# A minibinder along the strand edge of cyanophage Pam3 gp18

The starting design was an 89-residue minibinder that laid its fifth strand alongside a strand of its target, the cyanophage baseplate Pam3 plug gp18 domain-containing protein. All structures and outcomes here were computed, not measured.

Target sequence: MREIPLRAIPNQRLAVTLDDANWLITVKTARNMMLCDIQRDDVMVIQGSRLIPNAPLIPYACLGSTGNFAVLTEQDELPWWEHFESTQTLIYWGNDDRSETHPAGD

Starting binder: MMLSEVIKRLEESGFEVKGLEELENGVKRVRAEQPGDVIVTADFREDGEVVLVVASFTEDDVELELIFLKEQVEFFAENIDSVLPPRLN

Here is the predicted structure of the unmutated complex.
Amino acid sequence: MREIPLRAIPNQRLAVTLDDANWLITVKTARNMMLCDIQRDDVMVIQGSRLIPNAPLIPYACLGSTGNFAVLTEQDELPWWEHFESTQTLIYWGNDDRSETHPAGD
Amino acid sequence: MMLSEVIKRLEESGFEVKGLEELENGVKRVRAEQPGDVIVTADFREDGEVVLVVASFTEDDVELELIFLKEQVEFFAENIDSVLPPRLN
């Protein structure tokens, strides 16, 4: 499990290699909500999805043998950029970490 | 916010202007760089108003682009040292 740095700003894009895959994550605002796009190896996996608290961002049906991401929040608060450098963090975990203890996939 | 003020704040934070290019629809882009491979671009209109700032850098092997739309440019300019990585010494 690894923390992925987010800045406390409304719109950002992050490129990172994790478990031999090149990930591109866009976190952006729309009205009063945060949205994300996630690409793996230049293929869009999710697009324009609302960031949800404390749960995998990539739906289980869209996963192959890859890892996943989550935004951890206090008390299931909705993700919001002003808290990204304080109480809300982006994490990644690989297949080994996912089998028993991932956030709710159900 | 006007380009001249954005540039002043960038220079006060250790950036040097390295380039200028023309984009579409009368918009131009200035590029400024700081030691440590931090790159900032600012897109501005013919009247000098900045409408987009993008700061690019790498932290912990993550490549980040921080994106400031027109309404966030003043926030960027007033908070450069807190939103970007520390200057290299």
């Amino acid at each position: 499990m690894r923390e992925i740095p987010l800045r406390a700003i409304p719109n950002q894009r992050l490129a990172v290699t994790l478990d031999d895959a090149n990930w591109l994550i866009t976190v952006k605002t729309a009205r009063n909500m945060m949205l994300c796009d996630i690409q793996r190896d230049d293929v869009m996996v999710i697009q324009g999805s609302r960031l949800i608290p404390n749960a995998p961002l990539i739906p289980y049906a869209c996963l192959g043998s890859t890892g996943n991401f989550a935004v951890l929040t206090e008390q299931d608060e909705l993700p919001w950029w002003e808290h990204f450098e304080s109480t809300q963090t982006l994490i990644y975990w690989g297949n080994d970490d996912r089998s028993e203890t991932h956030p709710a996939g159900d | 916010m006007m380009l001249s003020e954005v540039i002043k704040r960038l220079e006060e934070s250790g950036f040097e202007v390295k380039g200028l290019e023309e984009l579409e629809n009368g918009v131009k882009r200035v590029r400024a760089e700081q030691p440590g491979d931090v790159i900032v671009t600012a897109d501005f209109r013919e009247d000098g108003e900045v409408v987009l700032v993008v700061a690019s850098f790498t932290e912990d092997d993550v490549e980040l682009e921080l994106i400031f739309l027109k309404e966030q440019v003043e926030f960027f300019a007033e908070n450069i040292d807190s939103v970007l990585p520390p200057r290299l010494n």

The binder's Glu63, Glu65 and Ile67 paired backbone to backbone with target Ala15, Arg13 and Asn11. Its Val62 and Leu64 rested against target Leu14, its Leu66 and Phe68 against target Ile9, and its Gln72 against target Pro10. Binder Glu59 and Glu65 formed salt bridges with target Arg7 and Arg13, respectively.

## Helix 2 and the target's Arg7

The first mutant combined Ser82→Arg and Val83→Leu in helix 2, and the model indicated improved binding. Leu83 kept the backbone hydrogen bond to target Arg7, and its longer side chain reached target Ile9. Position 82 had no consistent partner before or after. Added packing is a plausible explanation, though neither substitution was tested alone. Both were carried into the current lead, the best design so far and the parent of each next mutant.

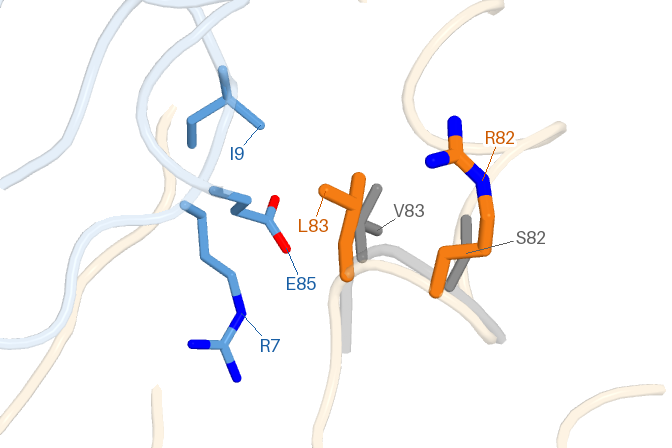
Val83→Leu and Ser82→Arg near target Arg7, Ile9 and Glu85, with old side chains gray, new ones orange and target residues blue. Throughout, dashed lines are the polar contacts of just the one model drawn; some don't hold up in repeat predictions, and the text doesn't count them.

With Glu59→Gln in strand 4 and Leu83→Tyr, predicted affinity fell sharply. Gln59 offered target Arg7 a neutral hydrogen bond in place of a salt bridge, while Tyr83 retained leucine's contacts. Either lost charge or added bulk could have been responsible.

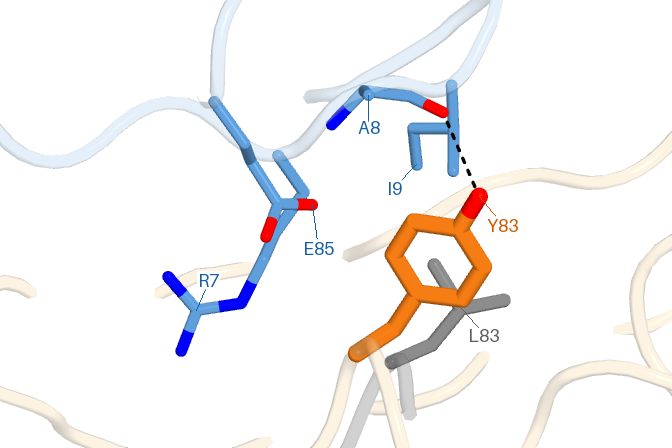
Leu83→Tyr beside target Arg7, Ala8, Ile9 and Glu85.

## The paired strand and its neighbours

The modelled interaction of the mutant carrying Glu59→Asn and Glu65→Leu lost much strength against the current lead. Leu65 preserved the backbone pairing, but the salt bridges to target Arg7 and Arg13 disappeared. A new bridge from binder Asp61 to target Arg2 apparently could not compensate.

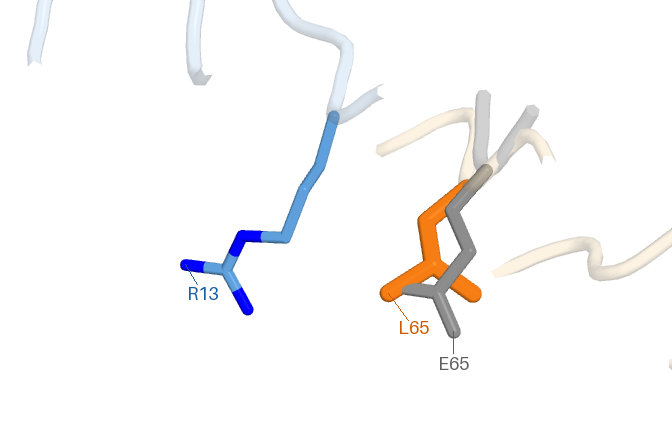
Glu65→Leu beside target Arg13.

With Asp61→Leu and Glu63→Ala, predicted engagement of the target waned. Loop position 61 remained peripheral, and Ala63 still paired with target Ala15. Elsewhere, binder Phe75 gained target Trp81, but Val62 lost target Ile4 and Pro5, and Leu83 lost target Ile9, suggesting an indirect cost in packing.

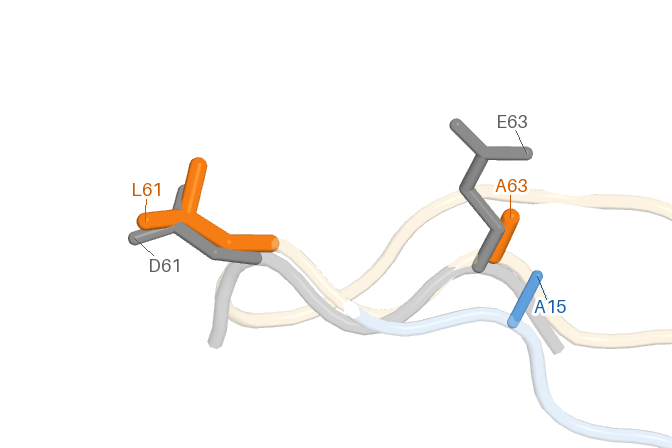
Glu63→Ala and Asp61→Leu near target Ala15.

Glu65→Asp alone reduced predicted binding. Aspartate kept all of glutamate's interactions with target Arg13, yet binder Val62 lost target Ile4 and Leu83 lost target Ile9. Holding the salt bridge with a shorter side chain may have shifted the binder.

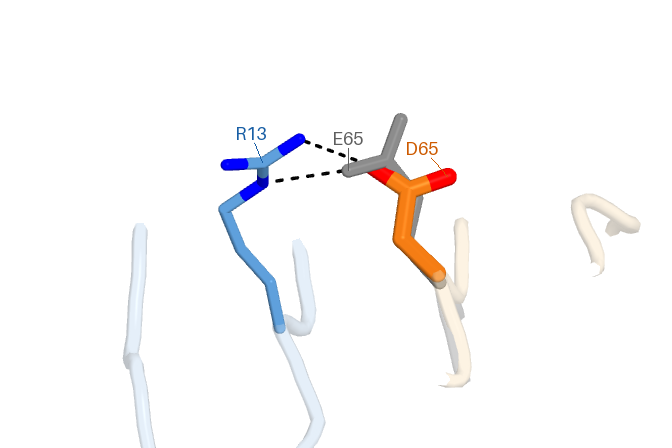
Glu65→Asp beside target Arg13.

The complex carrying Leu66→Glu and Gln72→Phe was predicted to be far less tight than the current lead's. The binder could not be placed reliably, so its new contacts are unknown. Leu66 had lain against target Arg7 and Ile9, while Gln72 had touched target Pro10 and hydrogen-bonded to target Asn11. Burying a charge and removing a polar partner could both have hurt.

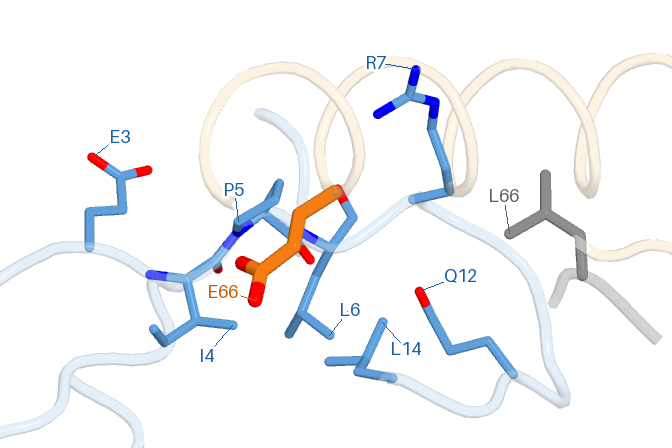
Leu66→Glu laid onto the earlier design's pose, with target residues including Pro5, Arg7, Gln12 and Leu14.

For Asp61→Gly with Leu83→Phe, the model indicated impaired binding. Gly61 only grazed the target, Phe83 kept leucine's partners, and binder Phe75 gained target Trp81. These contacts do not explain the decline.

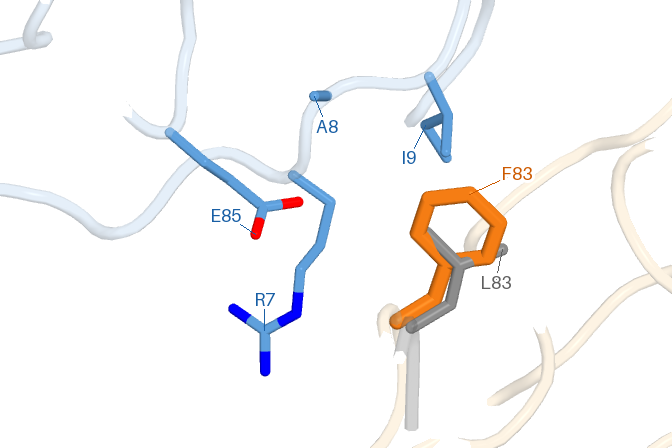
Leu83→Phe beside target Arg7, Ala8, Ile9 and Glu85.

With Glu63→Thr and Leu66→His, computed affinity dropped steeply. Thr63 maintained the strand pairing, and His66 still met target Arg7 and Ile9. However, binder Phe57, Asp60 and Val62 lost target Arg7, Arg2 and Ile4, respectively, although Asp61 gained a salt bridge to that Arg2. A polar ring may fit position 66 less well than leucine, but its effect was not isolated.

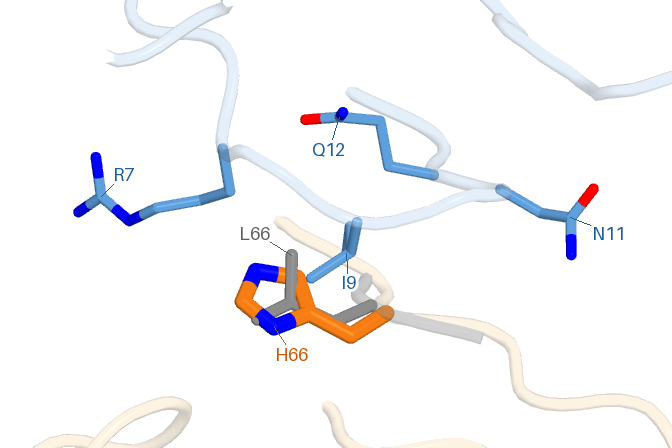
Leu66→His among target Arg7, Ile9, Asn11 and Gln12.

## Along the target's loop from Pro5 to Pro10

The Glu59→Phe mutant's predicted interaction was weaker than the current lead's. The ring settled against target Pro5, giving up the salt bridge to target Arg7, and binder Val62 lost target Ile4. The new nonpolar contact apparently did not repay those losses.

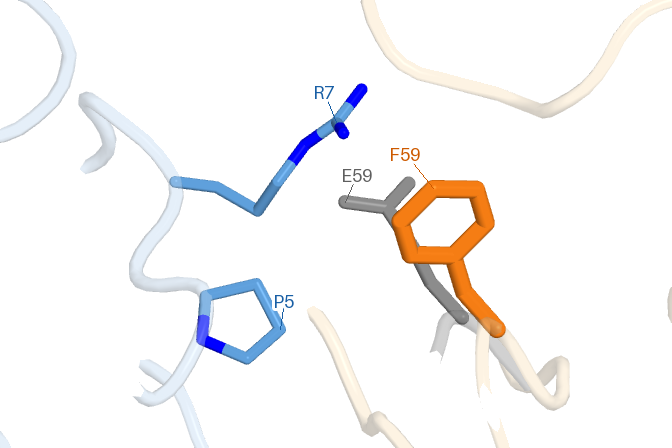
Glu59→Phe near target Pro5 and Arg7.

Modelled engagement waned greatly with Gln72→Ala. Glutamine had reached from helix 2 to touch target Pro10 and hydrogen-bond to target Asn11, whereas alanine's methyl group made no lasting contact. Because this substitution came alone, it is good evidence that position 72 needed to reach the target.

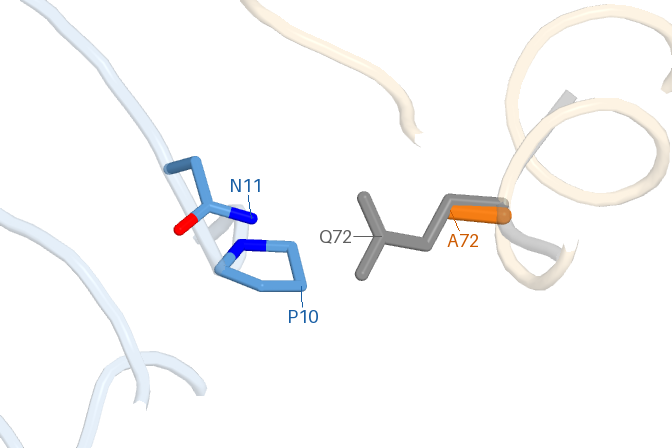
Gln72→Ala facing target Pro10 and Asn11.

Together, Val62→Arg and Leu66→Pro severely reduced predicted binding, and no dependable arrangement of the complex emerged. Val62 had occupied a nonpolar patch formed by target Ile4, Pro5, Leu14 and Val16, an awkward setting for a charge. Proline lacks a backbone NH and tends to disrupt strands, so either change could have done the damage.

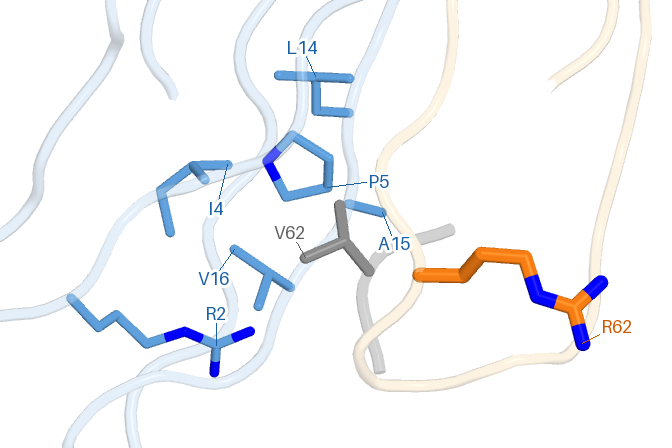
Val62→Arg laid onto the earlier design's pose, near target Ile4, Pro5, Leu14 and Val16.

With Pro85→Tyr, in the binder's loop after helix 2, the modelled complex held less tightly than the current lead's. Tyr85 turned a glancing contact with target Arg7 into a backbone hydrogen bond, and binder Phe75 met target Trp81. These gains leave the result unexplained, although proline's rigidity may have supported the loop.

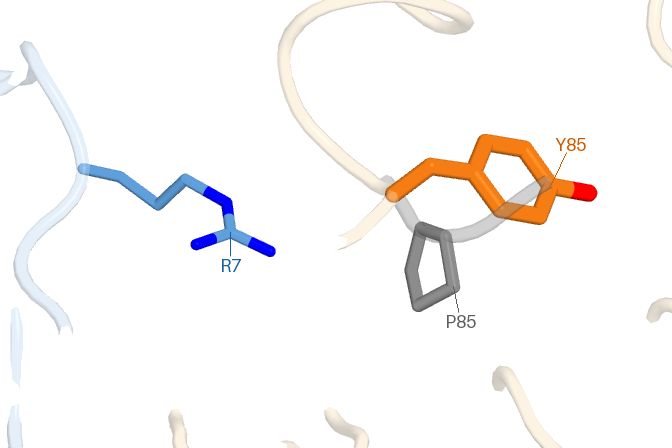
Pro85→Tyr near target Arg7.

For Asp61→Val with Val62→Arg, the model indicated greatly impaired binding. Arg62 hydrogen-bonded to the backbone of target Pro5 but gave up target Ile4 and Leu14. Val61 had no stable partner, and binder Asp60 lost its bond to target Arg2. Both Arg62 mutants thus fared badly, suggesting a preference for a compact nonpolar residue, though each carried a second substitution.

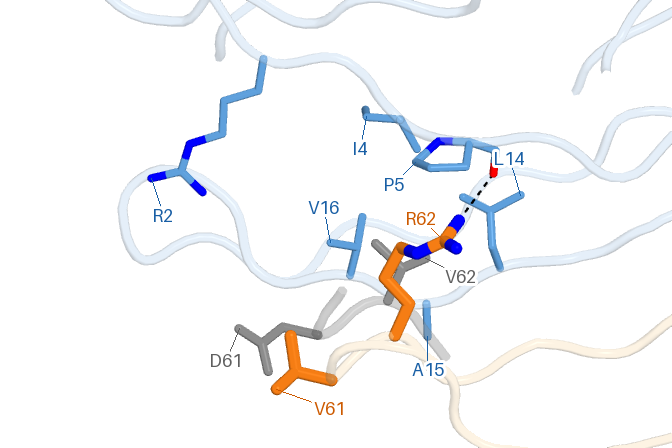
Val62→Arg and Asp61→Val near target Arg2, Ile4, Pro5, Leu14 and Val16.

With Glu59→Leu and the reversion Leu83→Val, predicted affinity was roughly maintained. Leu59 traded the salt bridge for packing against target Pro5 and Arg7, while Val83 kept target Ile9 but lost its backbone bond to target Arg7. Among other shifts, binder Leu64 replaced Phe57 against that arginine. Packing around it may therefore stand in for charge pairing. Neither substitution was carried forward.

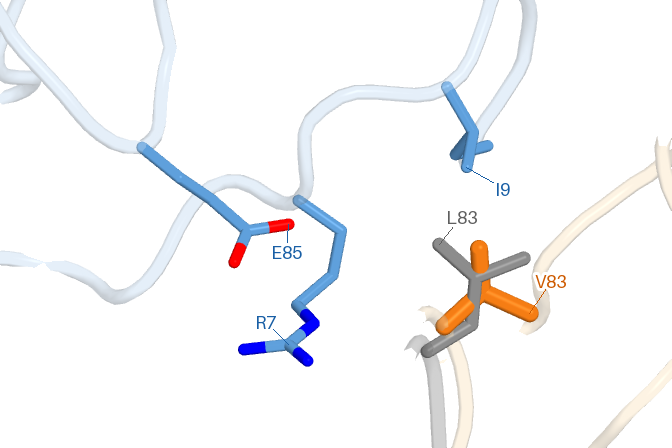
Leu83→Val near target Arg7, Ile9 and Glu85.

The Leu64→Lys mutant's computed interaction gained strength over the current lead. On strand 5, lysine preserved the packing against target Leu14 and added a hydrogen bond to the backbone of target Pro5, as its hydrocarbon stem and amino tip allow. That bond apparently outweighed the nearby positive charge of target Arg7 and binder Val62's loss of target Ile4 and Pro5. This mutant became the current lead.

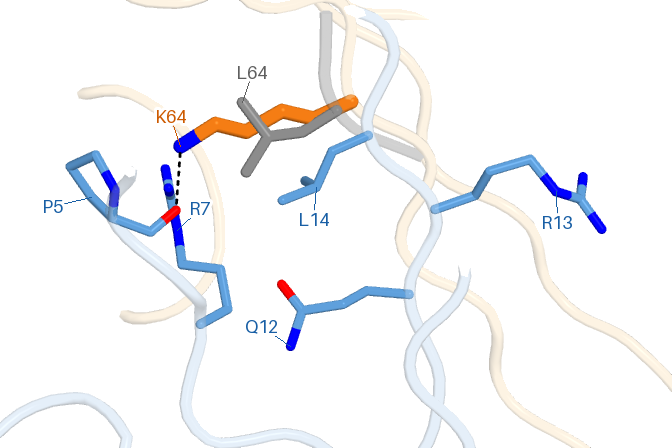
Leu64→Lys among target Pro5, Arg7, Gln12, Arg13 and Leu14.

## The helix face and the loop before strand 5

With Gln72→Asp and Phe75→Leu, predicted engagement intensified. Asp72 stayed against target Pro10 but lost the hydrogen bond to target Asn11. Where Phe75 had only brushed target Ala8 and Ile9, Leu75 nestled against target Ile9, Pro10 and Trp81. The branched side chain may fit this nonpolar surface better, although the two effects cannot be separated. Both substitutions joined the current lead.

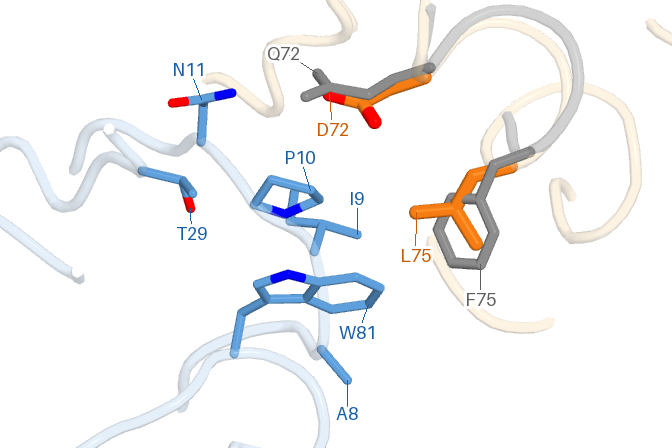
Phe75→Leu and Gln72→Asp near target Ile9, Pro10, Asn11 and Trp81.

Asp61→Ser left predicted binding essentially unchanged. Both side chains merely skimmed target Ala15 and Val16, consistent with a position on the rim. The current lead kept Asp61.

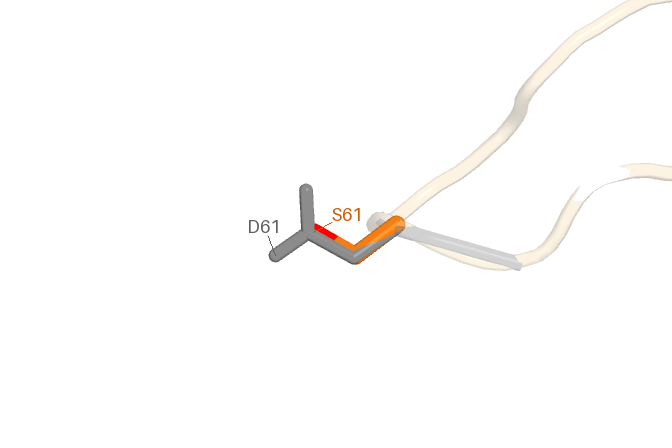
Asp61→Ser, with no target residue close enough to be drawn.

## The interface as a whole

The best design carried Leu64→Lys, Gln72→Asp, Phe75→Leu, Ser82→Arg and Val83→Leu, and was predicted to bind far better than the start. In its confidently modelled interface, binder Arg82 also formed a salt bridge with target Glu85.

Final binder: MMLSEVIKRLEESGFEVKGLEELENGVKRVRAEQPGDVIVTADFREDGEVVLVVASFTEDDVEKELIFLKEDVELFAENIDRLLPPRLN

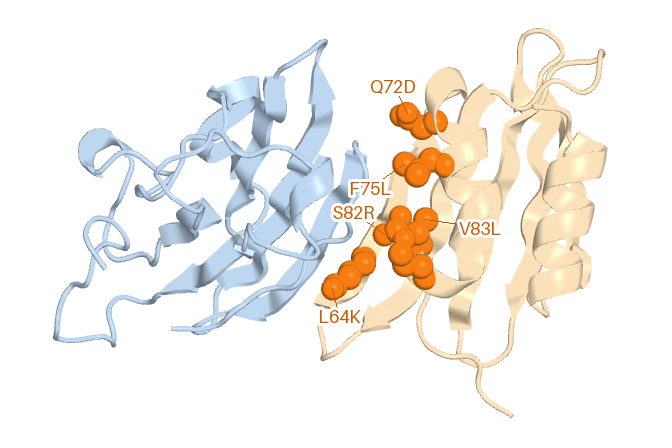
The final complex, with the target pale blue, the binder pale orange and side chains that differ from the start as orange spheres.

The predictions favored a binder strand paired through positions 63, 65 and 67 with target Ala15, Arg13 and Asn11, with glutamate preferred to aspartate at 65. Aliphatic side chains suited the surrounding packing: Val62 against target Leu14 and Val16, and leucines at 66, 75 and 83 around target Ile9. Lysine at 64 supplied both packing and a hydrogen bond. Position 59 did best engaging target Arg7 by a salt bridge or perhaps by packing, and position 72 needed enough length to reach target Pro10.

The predictions disfavored alanine at binder position 72, phenylalanine at 59 and tyrosine at 85. On the weaker evidence of paired substitutions, they also argued against arginine at 62, polar residues or proline at 66, and aromatic rings at 83.